The binder covers a patch of a NUDIX domain-containing protein from Propionibacteriales where a short helix lies beside several strands and loops. This surface mixes prolines and aromatic rings with polar and charged side chains. The binder, a 77-residue minibinder, meets it mainly with its fourth helix.

Target sequence: MPISDYLAGLRDKVGHDLLMMPCAAGIVRDAGRRILLQRRSDNGLWSVPGGALDPDEHPAEGCVREVYEETGLVVRPVQLLSVETHPLTTYPNCDVAQAVVTVFDCRVVGGELARLDGESLELRFFAPDALPTSPFVQRFLPEVFDDGRTSAAFAWDESWLDVRRSAPRSDSVTS

Starting binder sequence: GELELARRFLEDSLEGKATDEEKEAVYSILREHGQAELADKLRAVLERDSNPKNKTKAEKDVAIQVHFFMYAYLAQQ

Predicted starting complex, target first:
């Protein structure tokens, strides 16, 4: 998954400082309801196909492009499943990055499964009850498998209200 | 050596099977390369419960961060 000219240009300007990156990913299912995962070349972990958006690119558009580039499959996004911030990552070269990932449920509409760009060490379909023990899979996929949900998943912690409810006093509010 | 133990950690930790020697190798490498806080977080995660299925979201995030750093580091060696 080579970075775009846009991101490379930003990195040149900011050095190693944190880059927040909008990203998109696709849940690609086969007829047997198995899920396509890729073993990423940058961390060795199984995850869903996806990557950073290009400029002027909608998340669904980026999902289509990234899935094709990484897997050879042409997919149609059919539902928004989740939006979540991934962990902040520091690389050995000191670069710091953090992705915000939009995940779509996708239907295959063409193409042939192949590793097209070398960013995947391996591509494989997994049954839902036999998913790999990858931290990515265990961290992010359980929420996207909730078939009863009518809205996209998002992370929430009620304690996030405590900072706001305990904010430094102004003239109108006390703790 | 230490590099081979760290490579084993990346595989063994996914199944909850990392040995104490593998863990110490990763802590040492992280500390030597400016990642002392990440090493402390990883130690706390693994000392609480080494089973990957029992980890909280925050603990899984630590594991992801460690894998990003260590995988890229070991590839350069």

All structures and binding outcomes here are computational predictions, and none has been measured. Each variant is compared with the baseline, the best design up to that point. Mutations are always in the binder.

## Variant 1

Glu11 has no steady target contact, while Lys60 lies against target Gln138 and Arg139 and hydrogen-bonds to the Gln138 backbone. What do Glu11→Asp and Lys60→Leu do?

Predicted affinity increases, and both mutations enter the baseline. Asp11 forms a salt bridge with target Arg39. Leu60 gives up the hydrogen bond but adds contact with target Pro135, and binder Pro52 gains a backbone hydrogen bond to Gln138. Leucine plausibly suits the proline ring and removes a positive charge beside Arg139, though either mutation could be responsible.

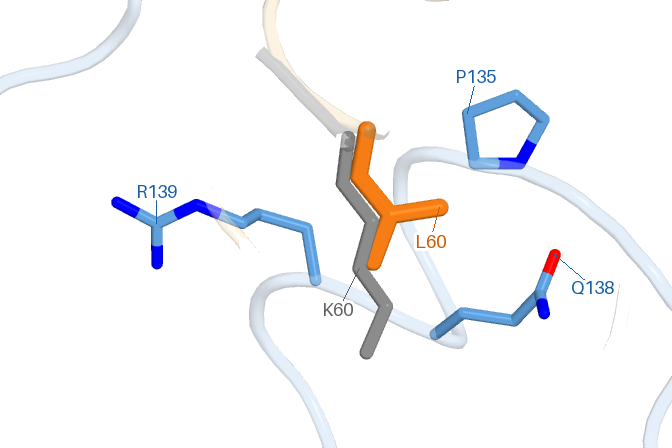
Lys60→Leu beside target Pro135, Gln138 and Arg139, with the old side chain gray, the new one orange and target residues blue. Dashes in these pictures mark polar contacts in a single prediction; the text counts only contacts that most of the models share.

## Variant 2

What follows from Lys41→Arg, at a position with no steady target contact, and Pro52→Ile, in the loop that hydrogen-bonds to target Gln138?

Predicted affinity is lower. Ile52 lies against target Thr133, Ser134, Pro135 and Gln138, without the hydrogen bond, and Arg41 stays unengaged. Binder Leu14 and Ile64 both lose contacts, which may outweigh the new packing.

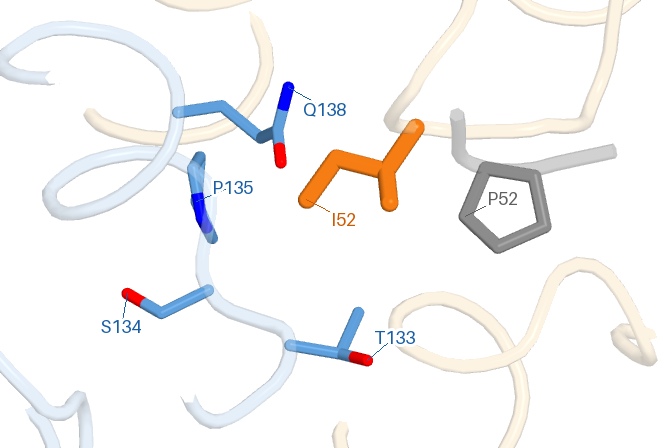
Pro52→Ile with target Thr133, Ser134, Pro135 and Gln138.

## Variant 3

What if Pro52→Ile is paired instead with Ser50→Asp, at a loop position that makes no lasting target contact?

The pair is predicted to be neutral, and the baseline stays. Ile52 again trades the hydrogen bond for packing, and Asp50 finds no partner. This time Leu14 and Ile64 keep their contacts, which may account for the difference.

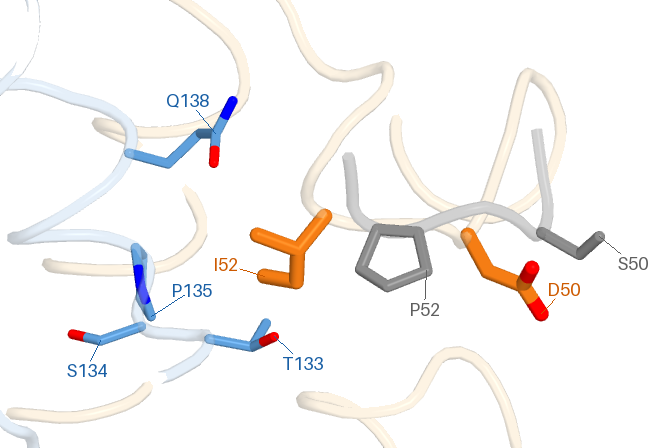
Pro52→Ile and Ser50→Asp, with target Thr133, Ser134, Pro135 and Gln138.

## Variant 4

Pro52 bonds to target Gln138, while Gln65 rests on target Pro87 and hydrogen-bonds to the Leu88 backbone. How do Pro52→Val and Gln65→Ile fare?

Predicted affinity is far lower, and the binder cannot be placed with confidence. Isoleucine has no side-chain amide to bond with Leu88. That is the likelier cause, since position 52 can accept the similar, branched isoleucine.

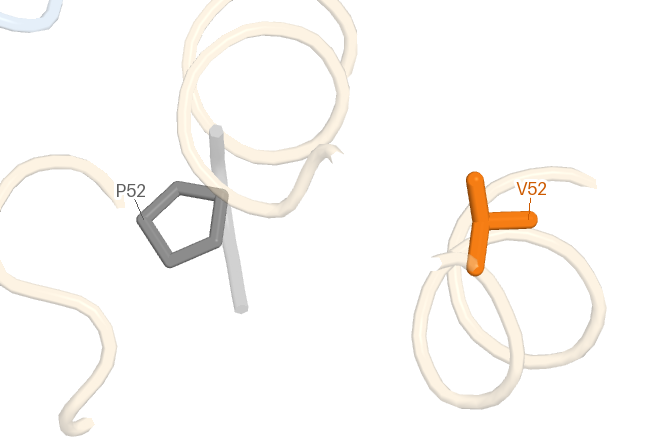
Pro52→Val, with the variant laid onto the baseline pose and no target residue near enough to draw.

## Variant 5

Phe68 sits among target Asn43, Thr89, Tyr91 and Phe136. What comes of Phe68→Tyr together with Pro52→Leu, at the loop's link to target Gln138?

Predicted affinity is about the same, so neither is kept. Tyr68 has the same neighbors, suggesting room for a hydroxyl. Leu52 exchanges the hydrogen bond for packing against target Ser134, Pro135 and Gln138.

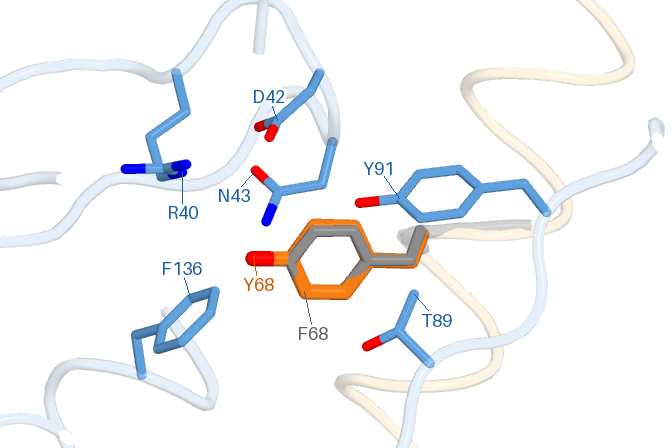
Phe68→Tyr among target Asn43, Thr89, Tyr91 and Phe136.

## Variant 6

Leu60 covers target Pro135, Gln138 and Arg139, and Gln76 grazes target Pro92. Do Leu60→Met and Gln76→Lys matter?

They are predicted to be neutral and are not adopted. Met60 loses Pro135 but keeps its other partners, and Lys76 makes no steady contact. A flexible nonpolar side chain seems adequate at 60 in this setting.

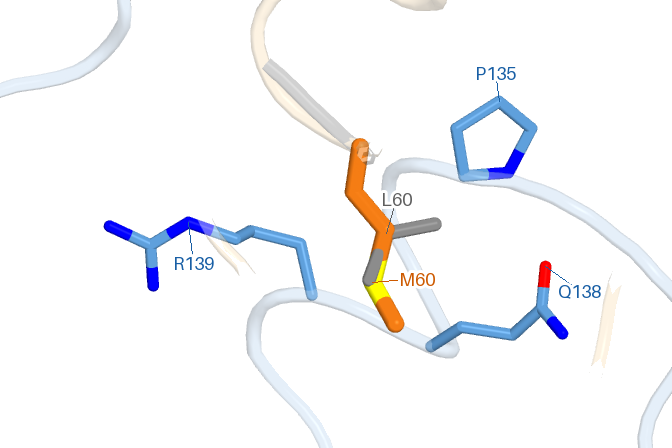
Leu60→Met beside target Pro135, Gln138 and Arg139.

## Variant 7

Lys57 lies along target Arg139 and pairs with Glu143. His67 touches target Leu45, Phe69 meets Tyr91 and Pro92, and Ala72 also meets Pro92. What is the effect of Lys57→His, His67→Leu, Phe69→His and Ala72→Leu?

The set is predicted to be strongly deleterious, and no reliable pose emerges. A lost salt bridge, a more polar ring at 69 and crowding at 72 are all possible causes.

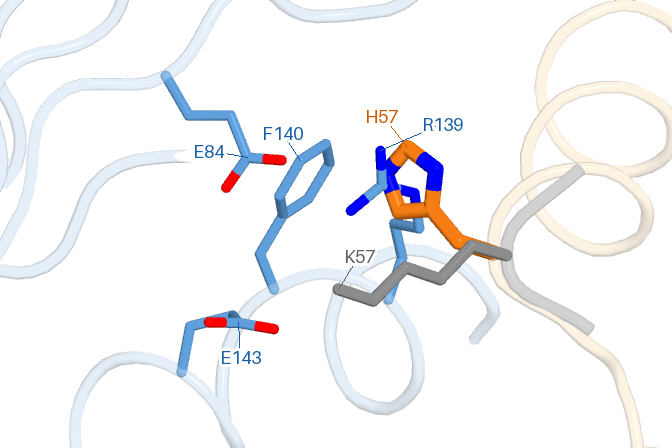
Lys57→His, laid onto the baseline pose, with target Glu84, Arg139, Phe140 and Glu143.

## Variant 8

Asp61 touches target Pro87 and forms a salt bridge with Arg139. What happens when Asp61→Glu joins Leu60→Met, next door on target Pro135, Gln138 and Arg139?

Predicted affinity decreases sharply. Glu61 loses the salt bridge and only brushes target Leu88 and Thr89. Met60 loses Arg139, and binder Ile64 and Phe68 shed contacts too. Since Met60 was tolerated in variant 6, the longer acid is the main suspect: keeping the charge may not keep the geometry.

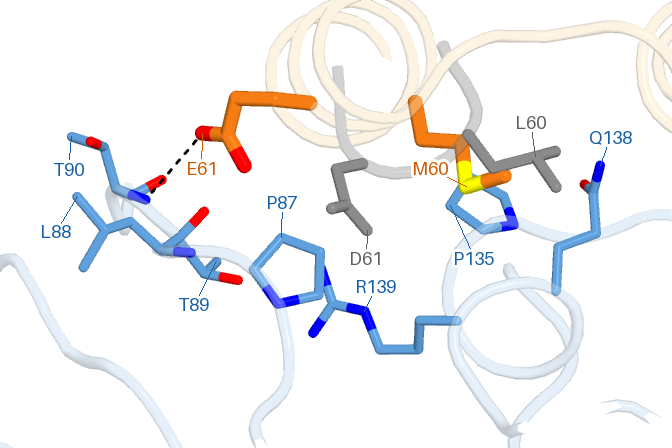
Leu60→Met and Asp61→Glu, with target Pro87, Leu88, Thr89, Pro135, Gln138 and Arg139.

## Variant 9

Gln65 bonds to the target's Leu88 backbone, and Phe69 lies against its Tyr91 and Pro92. How does the binder respond to Gln65→Leu and Phe69→Leu?

Predicted affinity is much lower. The binder shifts, leaving both leucines on Pro92, while Pro52 loses its bond to target Gln138 and Lys57 leaves Arg139. The amide and aromatic ring probably help fix the helix's position.

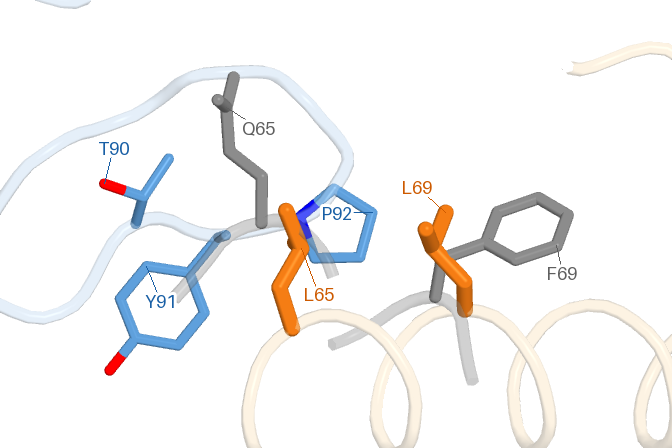
Gln65→Leu and Phe69→Leu, with the old binder laid onto the new pose beside target Thr90, Tyr91 and Pro92.

## Variant 10

Ile64 nestles among target Pro87, Pro135, Phe136 and Arg139. Lys57 pairs with target Glu143, Phe68 reaches Tyr91 and Phe136, and Gln76 skims Pro92. What do Lys57→Arg, Ile64→Glu, Phe68→Trp and Gln76→Met bring?

Predicted affinity falls steeply. Arg57 switches to target Glu84, Glu64 pairs with Arg139, and Met76 rests on Pro92, but both Glu64 and Trp68 lose Phe136. The new salt bridges may not repay the cost of putting a charge in a largely nonpolar hollow, although no mutation is isolated.

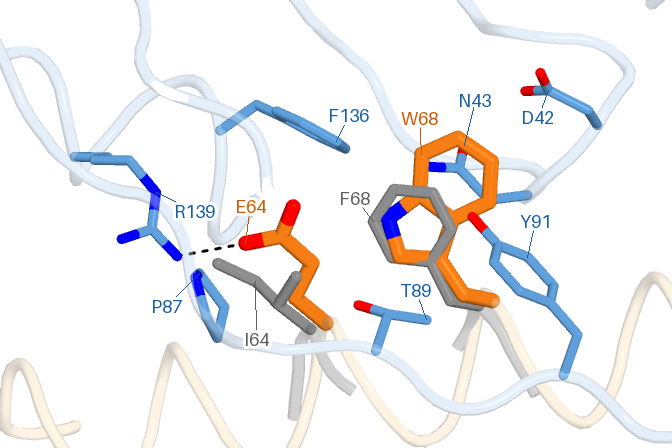
Phe68→Trp and Ile64→Glu, with target Asn43, Pro87, Tyr91, Phe136 and Arg139.

## Variant 11

Pro52 bonds to target Gln138, Lys53 grazes Thr133 and Gln138, Lys55 has no steady partner, and Phe68 contacts Asn43, Thr89, Tyr91 and Phe136. What results from Pro52→Ile, Lys53→Ala, Lys55→Tyr and Phe68→Ser?

Predicted affinity is higher, and all four join the baseline. Ile52 now packs against Pro135 and Gln138 while keeping the backbone hydrogen bond. Ala53 and Ser68 make only faint contact, and Tyr55 has no steady partner. The loop's fit may help, but Ile52 brought no gain in earlier combinations, and the contacts do not explain why the ring at 68 can be spared.

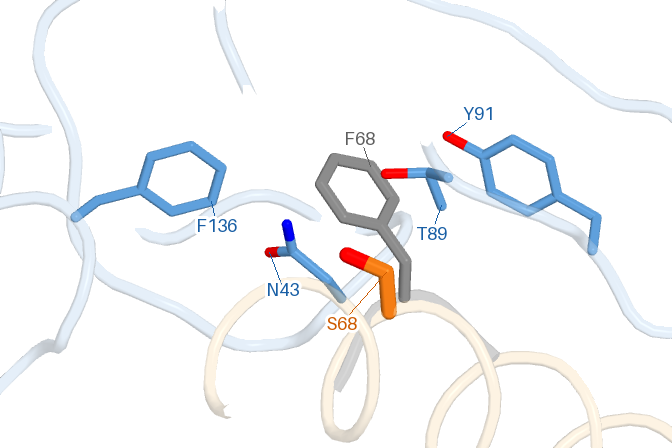
Phe68→Ser with target Asn43, Thr89, Tyr91 and Phe136.

## Variant 12

Glu24, His33, Lys41 and Ser50 all lack steady target contacts. Do Glu24→Gln, His33→Gln, Lys41→Arg and Ser50→Asp make a difference?

Predicted affinity is essentially unchanged, and the baseline stands. None of the new residues engages the target, which probably explains the result, although Ile52 loses its packing against target Gln138.

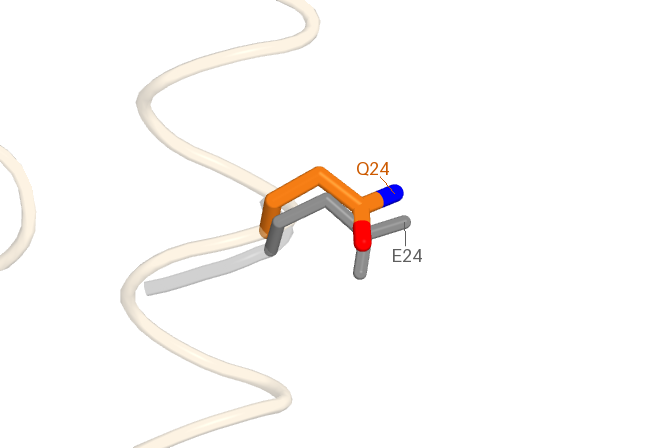
Glu24→Gln, with no target residue close enough to draw.

## Variant 13

Ala53 brushes target Gln138, Ala63 touches Pro135, His67 meets Leu45, and Tyr71 spans Asp42, Asn43 and Gly44. How do Ala53→Leu, Ala63→Ser, His67→Tyr and Tyr71→Arg fare?

They are predicted to be deleterious. Leu53 packs against Gln138, Ser63 keeps Pro135, and Tyr67 adds Pro135 and Phe136, but Arg71 retains only Asn43. Binder Ile52 loses its hydrogen bond, and Lys57 swaps target Glu143 for Glu84. These disturbances may outweigh the added packing.

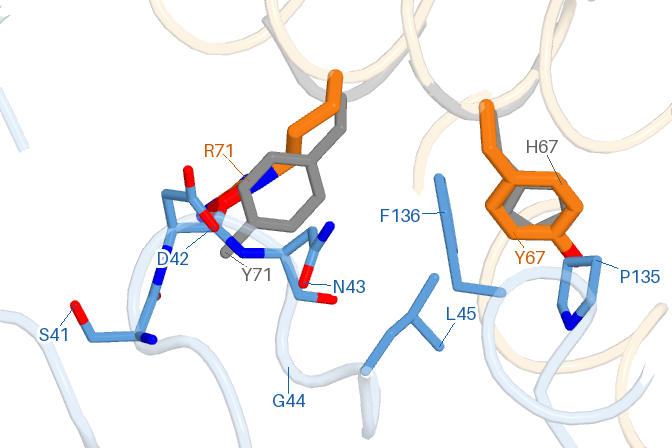
Tyr71→Arg and His67→Tyr, with target Asp42, Asn43, Gly44, Leu45, Pro135 and Phe136.

## Variant 14

Leu14 now only skims target Leu45, Thr133 and Pro135, while Leu60 covers Pro135, Gln138 and Arg139. What about Leu14→Val with Leu60→Met?

Predicted affinity decreases. Val14 remains peripheral, Met60 loses Pro135, and binder Ile52 loses its bond to Gln138. Methionine was tolerated in variant 6, so the cost may come from valine or from the remodelled loop's greater reliance on Leu60.

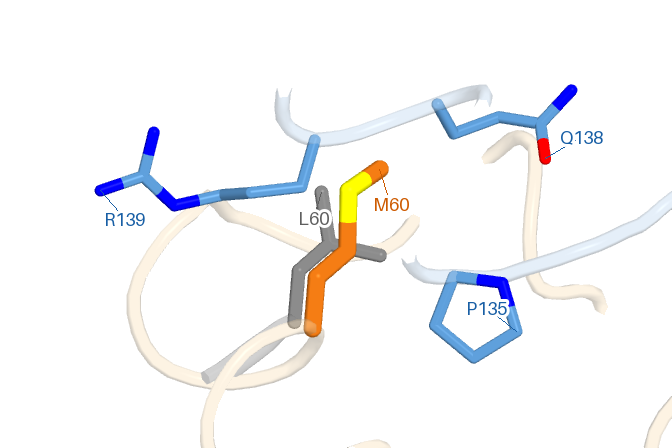
Leu60→Met with target Pro135, Gln138 and Arg139.

## Variant 15

Ile64 contacts target Pro87, Pro135, Phe136 and Arg139, and Tyr71 lies across Asp42, Asn43 and Gly44. What do Ile64→Val and Tyr71→Asn do?

Predicted affinity is lower. Val64 keeps only Pro135 and Phe136, Asn71 keeps only Asn43, and Ile52's hydrogen bond disappears. Both smaller side chains probably leave target surface uncovered.

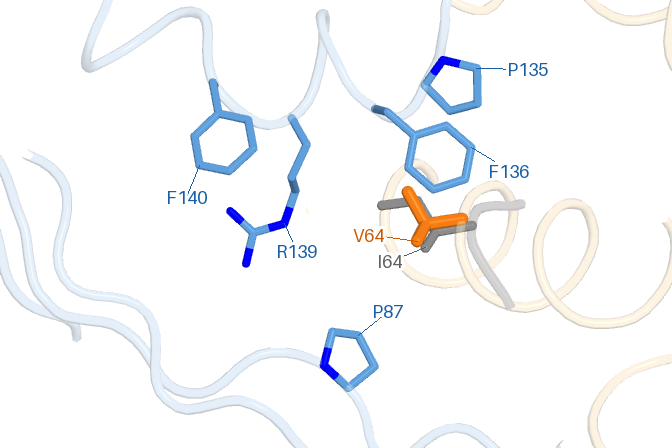
Ile64→Val among target Pro87, Pro135, Phe136, Arg139 and Phe140.

## Variant 16

Ala53 grazes target Gln138, Lys57 sits between Arg139 and Glu143, Leu60 covers Pro135, Gln138 and Arg139, and His67 touches Leu45. What follows from Ala53→Ser, Lys57→Glu, Leu60→Phe and His67→Tyr?

The combination is predicted to be deleterious. Phe60 and Tyr67 keep the same partners, while Ser53 and binder Ile52 lose Gln138. Glu57 replaces the salt bridge to Glu143 with a like-charge encounter, a plausible source of the penalty.

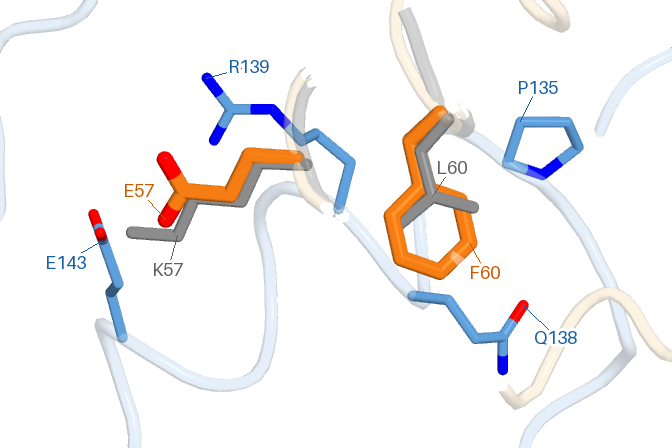
Leu60→Phe and Lys57→Glu, with target Pro135, Gln138, Arg139 and Glu143.

## Variant 17

Gln35 touches target Thr90, Ile52 lies on Pro135 and Gln138, Ala53 brushes Gln138, and Tyr73 meets Pro92. What is the effect of Gln35→Lys, Ile52→Pro, Ala53→His and Tyr73→Ile?

Predicted affinity drops. Pro52 keeps the backbone hydrogen bond without the packing, His53 stays marginal, and Lys35 and Ile73 disengage. Binder Phe69 also moves from target Tyr91 and Pro92 to Thr90, suggesting a looser fit at both ends of the interface.

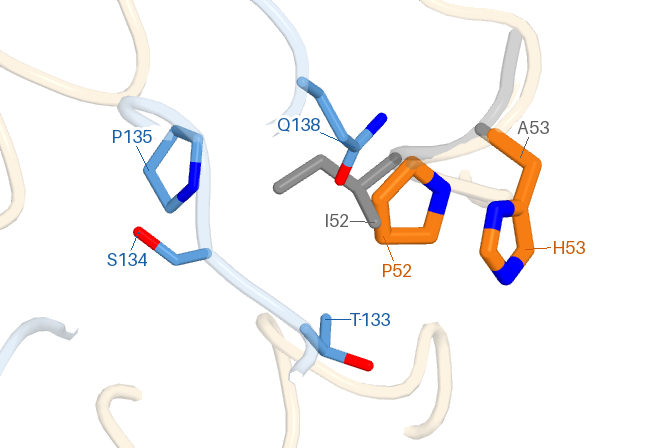
Ile52→Pro and Ala53→His, with target Thr133, Ser134, Pro135 and Gln138.

## Variant 18

Asp61 pairs with target Arg139 and Gln65 bonds to the Leu88 backbone, while Ala53 and Gln76 lightly touch Gln138 and Pro92, respectively. What comes of Ala53→Leu, Asp61→Ser, Gln65→Gly and Gln76→Met?

Predicted affinity is far lower, with no dependable placement of the binder. Removing both polar anchors is the likely reason, and glycine may also destabilize the helix.

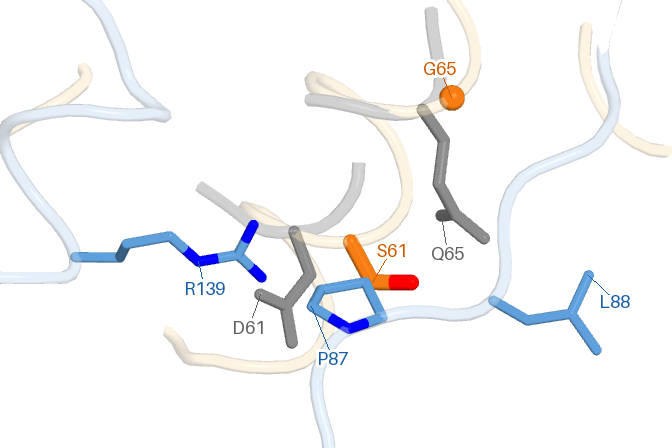
Asp61→Ser and Gln65→Gly, laid onto the baseline pose, with target Pro87, Leu88 and Arg139.

## What this target wants

The best design is variant 11, carrying Glu11→Asp, Pro52→Ile, Lys53→Ala, Lys55→Tyr, Lys60→Leu and Phe68→Ser. Its predicted affinity is far higher than that of the start, and its interface is modelled with confidence.

Final binder sequence: GELELARRFLDDSLEGKATDEEKEAVYSILREHGQAELADKLRAVLERDSNIANYTKAELDVAIQVHSFMYAYLAQQ

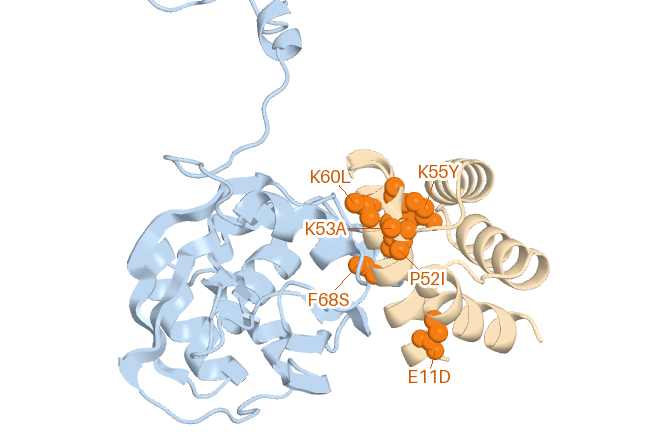
The final complex, with the target pale blue, the binder pale orange and side chains that differ from the start as orange spheres.

The predictions favor nonpolar cover for the target's Pro135 and its neighbors: leucine at binder position 60, isoleucine at 64, and a loop whose Ile52 packs while its backbone bonds to Gln138. They also favor well-placed polar anchors, with Asp61 pairing with target Arg139, Gln65 bonding to the Leu88 backbone and Lys57 facing Glu143. Every variant that replaces Asp61 or Gln65 has much lower predicted affinity, though each carries other mutations too.

Farther along the helix, the predictions favor keeping aromatic rings: Phe69 and Tyr73 against target Pro92, and Tyr71 across Asp42 to Gly44. Position 68 is more permissive, accepting tyrosine or serine in the combinations tried, and mutations away from the interface offer little on their own.

The changes to avoid, on these predictions, are lengthening or removing the acid at 61, losing the amide at 65, shrinking or charging position 64, and placing a negative charge beside target Glu143.